Shaping a nanobody against translation initiation factor IF-1

The starting design is a nanobody that rests all three of its CDR loops on translation initiation factor IF-1 from Silvanigrellales. All structures and effects on binding described here come from computer prediction, with nothing measured at the bench.

Target: MSREDLLSVEGTVTNVFAGGKYSVSLKTGQTISAKISGRMRKFQISVIIGDKVTVGLSPYDVSHGLIISREKLSARGR

Starting nanobody: QVQLQESGGGLVQPGGSLRLSCAASGFVSDIGSIRWYRQAPGEEREFVAFIVPLLNLINYADSVKGRFTISRDNGKNTLYLQMNSLKPEDTAVYFCVAFLRSGTKSWGQGTQVTVSS

Computed backbone of the complex, before any changes:
Amino acid sequence: MSREDLLSVEGTVTNVFAGGKYSVSLKTGQTISAKISGRMRKFQISVIIGDKVTVGLSPYDVSHGLIISREKLSARGR
Amino acid sequence: QVQLQESGGGLVQPGGSLRLSCAASGFVSDIGSIRWYRQAPGEEREFVAFIVPLLNLINYADSVKGRFTISRDNGKNTLYLQMNSLKPEDTAVYFCVAFLRSGTKSWGQGTQVTVSS
Repeated sequence: MSREDLLSVEGTVTNVFAGGKYSVSLKTGQTISAKISGRMRKFQISVIIGDKVTVGLSPYDVSHGLIISREKLSARGR
Repeated sequence: QVQLQESGGGLVQPGGSLRLSCAASGFVSDIGSIRWYRQAPGEEREFVAFIVPLLNLINYADSVKGRFTISRDNGKNTLYLQMNSLKPEDTAVYFCVAFLRSGTKSWGQGTQVTVSS
């Protein structure tokens, strides 16, 4: 899935915080703060530490992301 | 505010190479990411490549992957697009675009690339 301006990056969830916030370590070595997308919440998809995720980033402000999908949770170190 | 200036376009034969430059000036700390777009006559603007400097994230459109490479000069506010193995389909005006943290875009003027025998 792509959107005109949205940047998609893969990463791994490294921490979970109150308020539905997550730390995601990108393959570039950087860590960003992210929240679960409304679509994932609607479909009751959750993430835990170790999950590989796709994060959507605004090209204007890349310091915060939106987790838009998760690779299969049970296969990636629950 | 941020100003961008592209350079390096020109006429080249198929199989040739060009290196485009995108020089940024002004409030460059406001830049979140930079993209290269191109637009051929009568067509909509096409994504070519982007860089997110803070994340060391670079990506390319499938149509240019393996042929085009983004690089930057250490200590300069200049991005380069190395274009190799050029094809007639690459003929277009190429733009660099800064996406600013203030929520706006800053466009360069564009530089013409023409690939023709």

Residues are numbered sequentially along each chain, without an antibody numbering scheme. In CDR1, S33 hydrogen-bonds to the backbone of target P59, while R35 bonds to the backbone of target E4 and D5 and forms a salt bridge with D5. In CDR2, F50, V52, L55 and L57 cover a largely nonpolar patch made of target L7, V9, L26, Q30 and V62. In CDR3, F99 lies against target D5, P59 and Y60, and K105 makes a second salt bridge to D5. Every replacement is in the binder, and each mutant is compared with the baseline, the best design so far.

Q: True or false: R101H+T104V would cost the binder some of its binding.

A: False; binding is predicted to hold about level, and the baseline stays. Both CDR3 positions only graze target Y60 before and after, with H101 also brushing target D61. Side chains this peripheral probably have little to gain or lose.

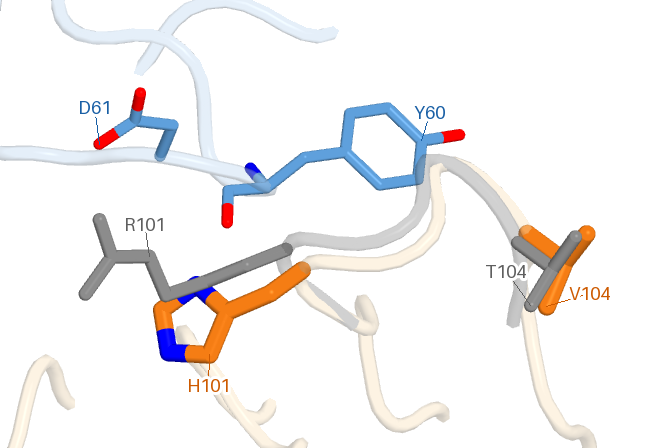
R101H+T104V near target Y60 and D61, with old side chains in gray, new ones in orange and target residues in blue. Dashes in these pictures mark polar contacts in a single prediction; the discussion ignores those that don't recur across predictions.

Q: Is there any binding benefit from R35L+K105R?

A: None; the pair is a predicted liability, and no reliable placement emerges. Arginine keeps the charge at 105, but leucine can supply neither R35's salt bridge to target D5 nor its hydrogen bonds to the target backbone. That makes R35L the likelier cause, though it is not tested alone.

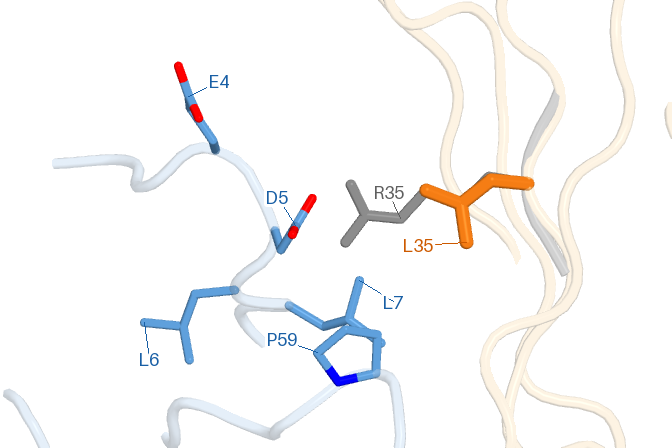
R35L, overlaid on the baseline pose, near target E4, D5 and L7.

Q: Would you expect F99Y to help this binder engage the target?

A: No, predicted engagement seems unaffected, so F99 stays. Tyrosine keeps the ring against target P59 and Y60 and trades packing on target D5 for a hydrogen bond to it. The exchange appears to be about even.

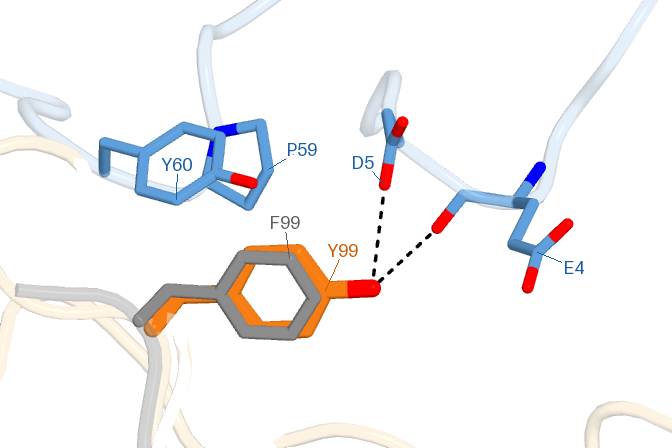
F99Y beside target D5, P59 and Y60.

Q: What does L57F+F99N do to affinity for the target?

A: It lowers predicted affinity, and the binding geometry becomes uncertain. Binder L57, which rests on target V9, grows into a rigid ring, while position 99 loses the ring that covers target P59 and Y60. A small amide is probably a poor substitute there, but either replacement could be responsible.

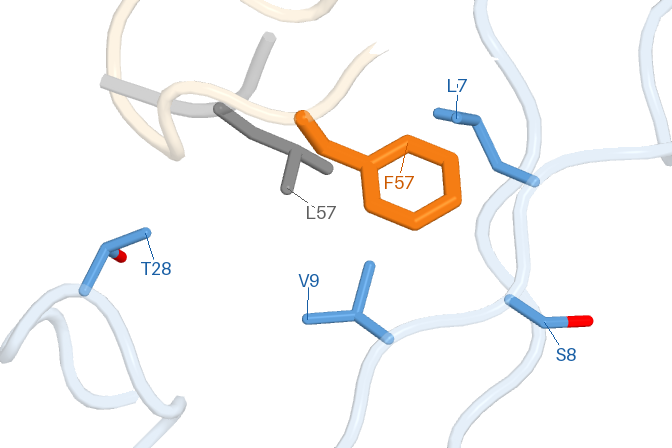
L57F near target L7, S8, V9 and T28.

Q: Is T104S an upgrade?

A: No, the prediction makes it a sidegrade, and it is not kept. Serine, like threonine, only skims target Y60. Elsewhere, binder L55 shifts from target Q30 to I32, with no evident consequence.

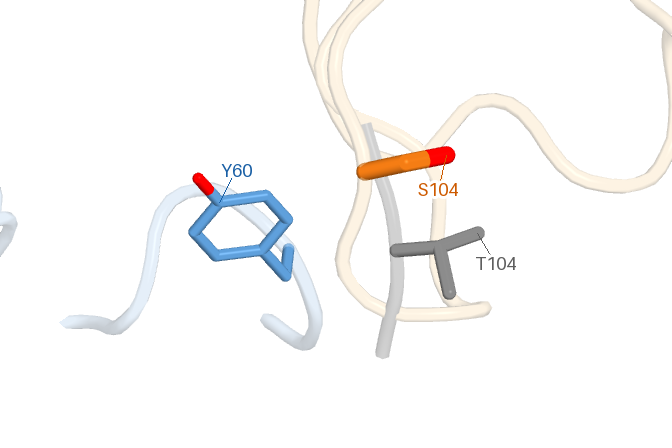
T104S next to target Y60.

Q: True or false: R35K+L57Y+T104I would weaken binding.

A: False; it gains predicted binding and becomes the baseline. Where leucine reaches only target V9, Y57 also packs against L26 and K27 and hydrogen-bonds to the backbone of E10. K35 keeps the bonds to the backbone of target E4 and D5 but gives up the salt bridge and packing with D5. I104 remains marginal, and binder L55 again moves from target Q30 to I32. Tyrosine's wider reach is a plausible explanation, although the three replacements share the credit.

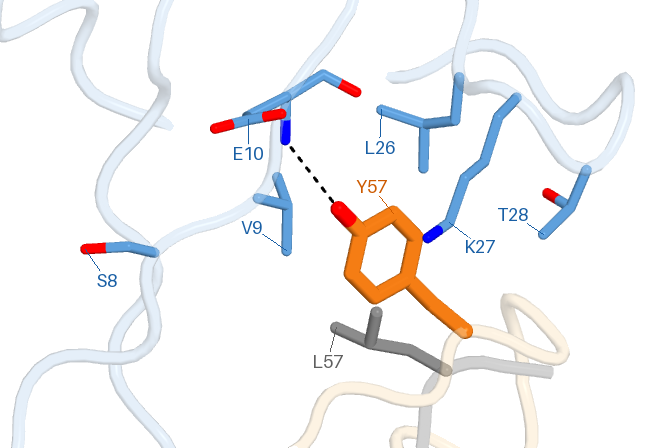
L57Y among target V9, E10, L26 and K27.

Q: Does L55N+F99H bring any binding benefit?

A: None. It is a large predicted liability, with no dependable pose. L55 sits against target L26 and I32, a greasy surface that suits asparagine poorly. Histidine keeps a ring at 99, but a smaller, more polar one. Thinning two hydrophobic contacts at once may explain the drop.

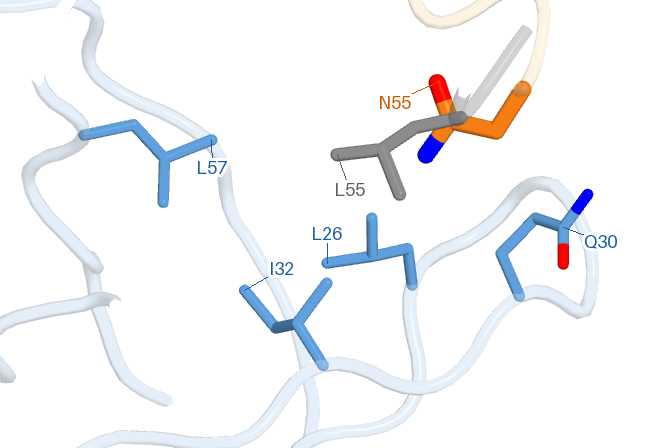
L55N, superimposed on the baseline pose, near target L26, Q30 and I32.

Q: Should F50A+Y57F+F99Y help the binder engage?

A: No, it should hinder engagement severely, and the model cannot settle on a placement. Alanine removes the ring that covers target L7 and V9, and F57 lacks the hydroxyl available for bonding to the target's E10 backbone. Since F99Y alone is neutral in the starting design, suspicion falls on the two CDR2 replacements.

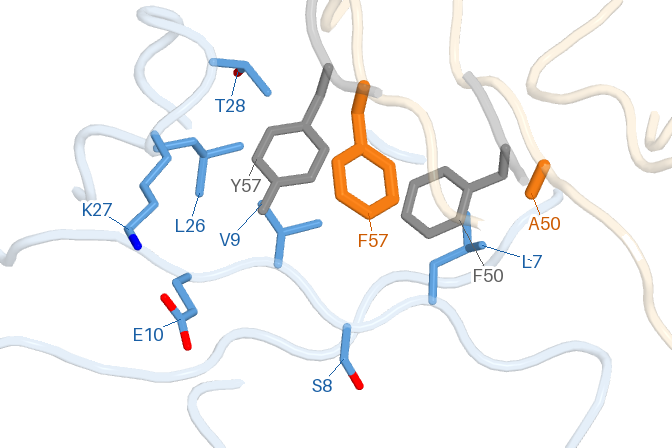
Y57F and F50A near target L7, V9, E10 and L26.

Q: Tell me what N56G+Y57I+F99Y does to affinity.

A: It lowers it, according to the prediction. I57 still touches target V9 and L26 but loses K27 and the bond to the E10 backbone, and binder L55 slips off target L26. Position 56 stays at the fringe of target T28. New hydrogen bonds from Y99 to target D5 and from binder N59 to the target's S8 backbone apparently cannot make up the loss.

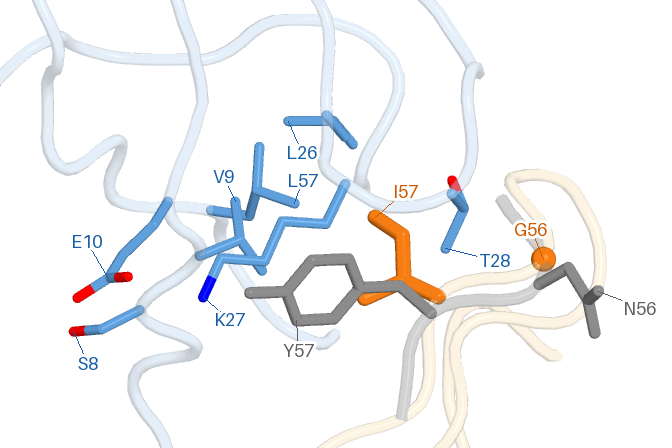
Y57I and N56G near target V9, E10, L26, K27 and T28.

Q: Does L55Y count as an upgrade?

A: Yes, a predicted upgrade, and it joins the baseline. Tyrosine keeps leucine's contacts with target L26 and I32 and the backbone hydrogen bond with T28. It adds packing on target Q30 and V62 and a hydrogen bond to the V62 backbone, while binder L54 also comes against V62. This gain belongs to one replacement, probably because a ring with a polar tip can both fill the patch and bond at its edge.

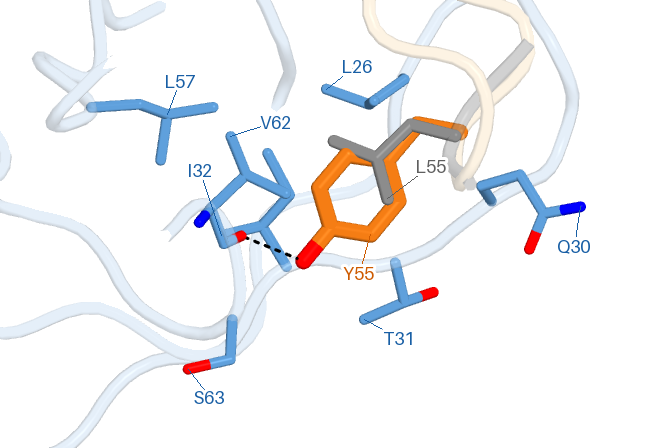
L55Y among target L26, Q30, I32 and V62.

Q: True or false: Y55I+F99T would cost the binder some of its grip.

A: True, much of the predicted binding is lost, along with any trustworthy pose. Isoleucine lacks Y55's reach and its hydroxyl near target V62, and threonine offers little to cover target P59 and Y60. Either missing ring could matter.

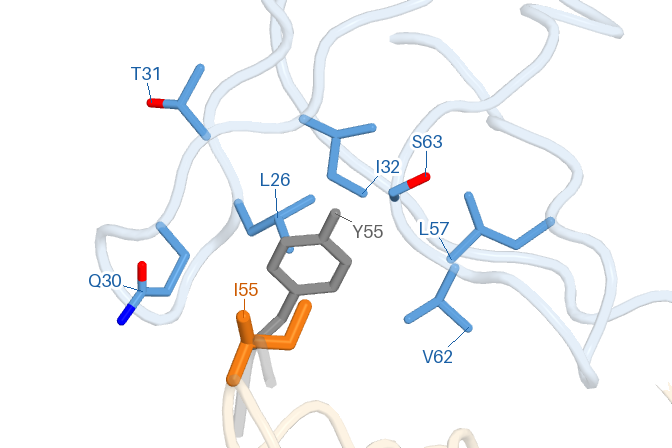
Y55I, placed on the baseline pose, near target L26, Q30, I32 and V62.

Q: Any binding benefit from V52T+N59I+F99A?

A: None; the prediction is far worse and leaves the placement unresolved. Threonine puts a hydroxyl where V52 meets nonpolar target V62, and alanine strips away the ring at 99. Binder N59 has only slight contact with target S8, so the other two replacements look more suspect.

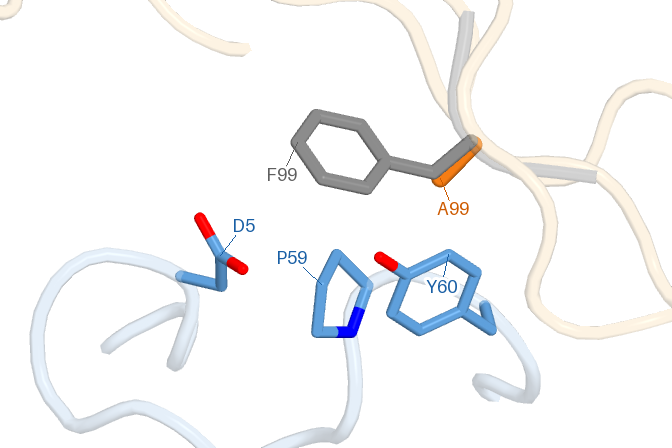
F99A, overlaid on the baseline pose, beside target D5, P59 and Y60.

Q: Would you expect S33Y+V52F+Y57V to improve engagement?

A: No, it should hinder it greatly, and no convincing complex is predicted. S33 and V52 sit close against target P59 and V62, respectively, where large rings may not fit. Valine at 57 also lacks tyrosine's means of bonding to the target's E10 backbone.

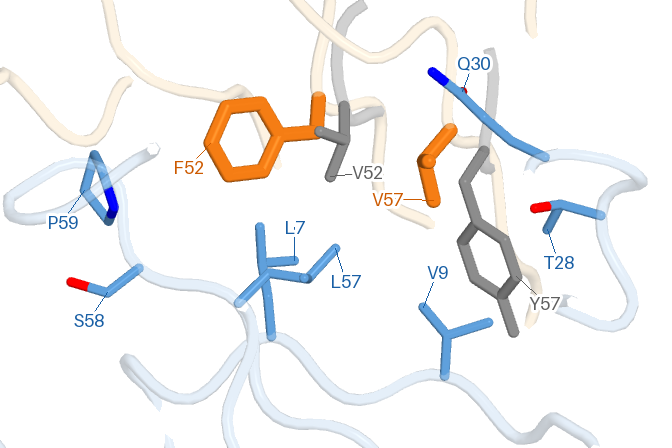
Y57V and V52F near target L7, V9, T28 and P59.

Q: How does G32V+V52I change affinity?

A: It raises predicted affinity greatly, and both replacements enter the baseline. G32 in CDR1 hardly meets target P59, Y60 and V62, whereas valine packs against all three. I52 keeps target V62 and reaches L7 as well. Binder K35 gains contact with target L7, and Y57 with T28. In return, S33 loses its backbone-to-backbone bond with target P59, L54 leaves V62, and K105 leaves Y60. Modest additions of hydrophobic bulk seem to fill gaps, though their separate shares are unknown.

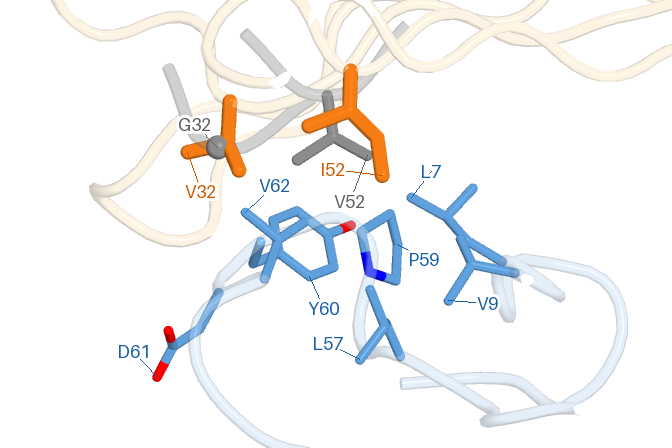
G32V+V52I against target L7, P59, Y60 and V62.

Q: Is I52P+Y55K+L100E an upgrade?

A: No, a steep predicted downgrade, without a credible pose. Proline constrains the backbone where I52 meets target L7 and V62, and lysine brings a charge to the patch around target L26 and I32. Both seem ill suited to this surface. L100 is only in glancing contact with target Y60, so the role of glutamate is unclear.

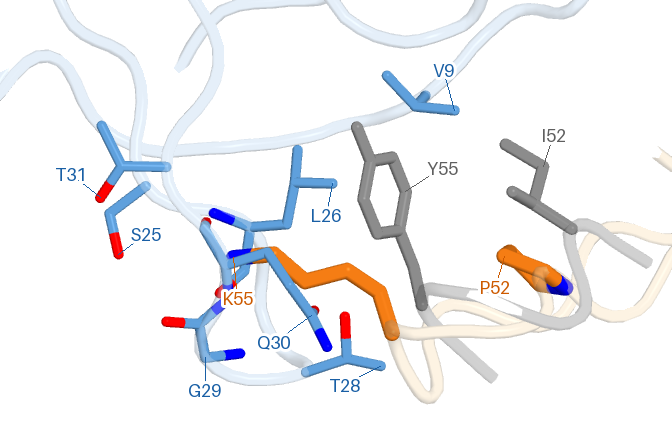
Y55K and I52P, laid over the baseline pose, near target V9, L26, T28 and Q30.

Q: True or false: S33L+Y55R would reduce binding.

A: True, predicted binding falls sharply, and the model finds no firm placement. Leucine may crowd target P59, and it has no hydroxyl to offer that backbone. Arginine has the length for position 55, but its charge is probably unwelcome beside target L26, I32 and V62.

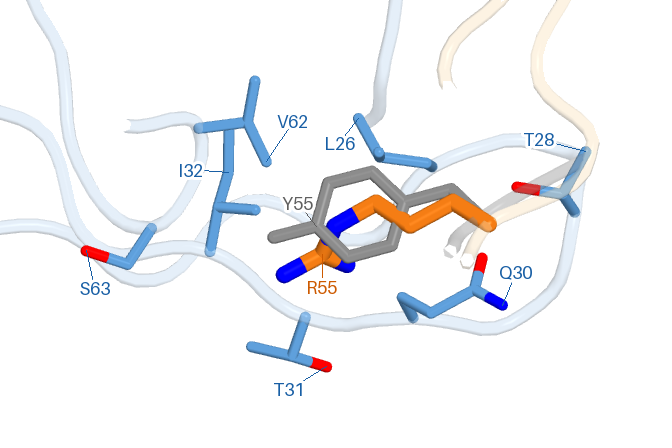
Y55R, superimposed on the baseline pose, near target L26, Q30, I32 and V62.

Q: Is there a binding benefit from S33M+I52V+G103R?

A: None; it is a heavy predicted liability. M33 packs on target L7 and P59 but loses serine's hydrogen bond, and V52 no longer reaches L7. Unlike the marginal glycine, R103 packs on target Y60, yet it brings its positive charge close to target R3. Binder K35 also loses L7 and its bonds to the target's E4 and D5 backbone. The new packing appears too little to offset all this.

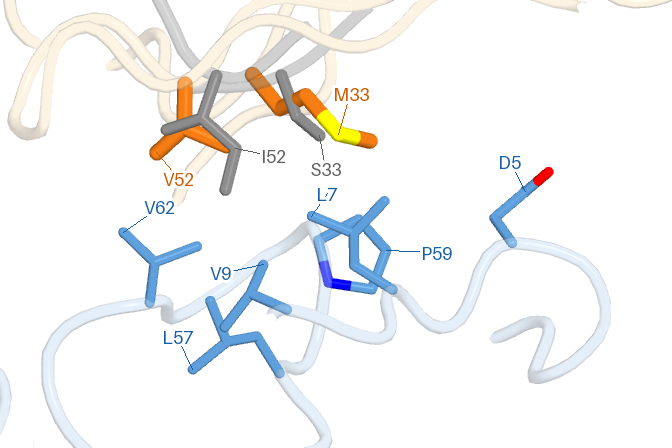
I52V and S33M near target D5, L7, P59 and V62.

The best design overall carries G32V+R35K+V52I+L55Y+L57Y+T104I. It is predicted to bind far better than the starting design, with a confidently modelled interface.

Final nanobody: QVQLQESGGGLVQPGGSLRLSCAASGFVSDIVSIKWYRQAPGEEREFVAFIIPLYNYINYADSVKGRFTISRDNGKNTLYLQMNSLKPEDTAVYFCVAFLRSGIKSWGQGTQVTVSS

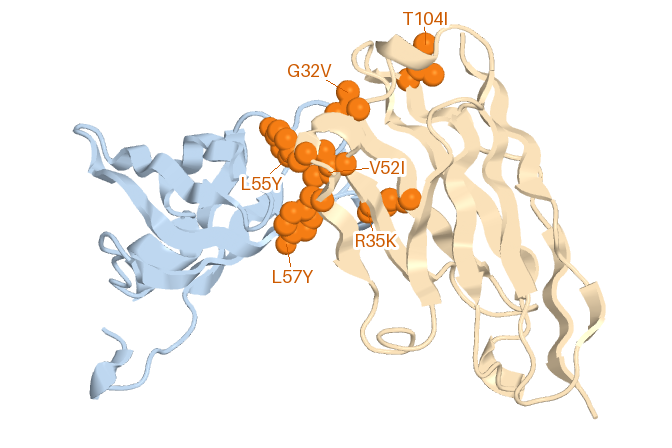
The final complex, with the target in pale blue, the binder in pale orange and side chains that differ from the start as orange spheres.

So what does this target want? The predictions favor tyrosines at binder positions 55 and 57, which spread over target V9, L26 and I32 and hydrogen-bond to the backbone of V62 and E10. They favor medium-sized hydrophobic side chains at 32 and 52, against target P59, Y60, V62 and L7. They also favor keeping F50 over target L7 and V9, phenylalanine or tyrosine at 99, and a small serine at 33 against target P59.

Around target E4 and D5, the preference is for positive charge and hydrogen-bond donors. In the final model, K35 bonds to the target backbone from E4 to L6, framework Y37 bonds to E4 and D5, and K105 holds the salt bridge to D5. Binder N59 adds a bond to the target's S8 backbone, while 101 and 104 appear to matter little.

The predictions argue against bulk at 33, leucine at 35, charged or small side chains at 55, losing the rings at 50, 57 or 99, and positive charge near target R3. These warnings come from combined replacements, so each is an inference about its position.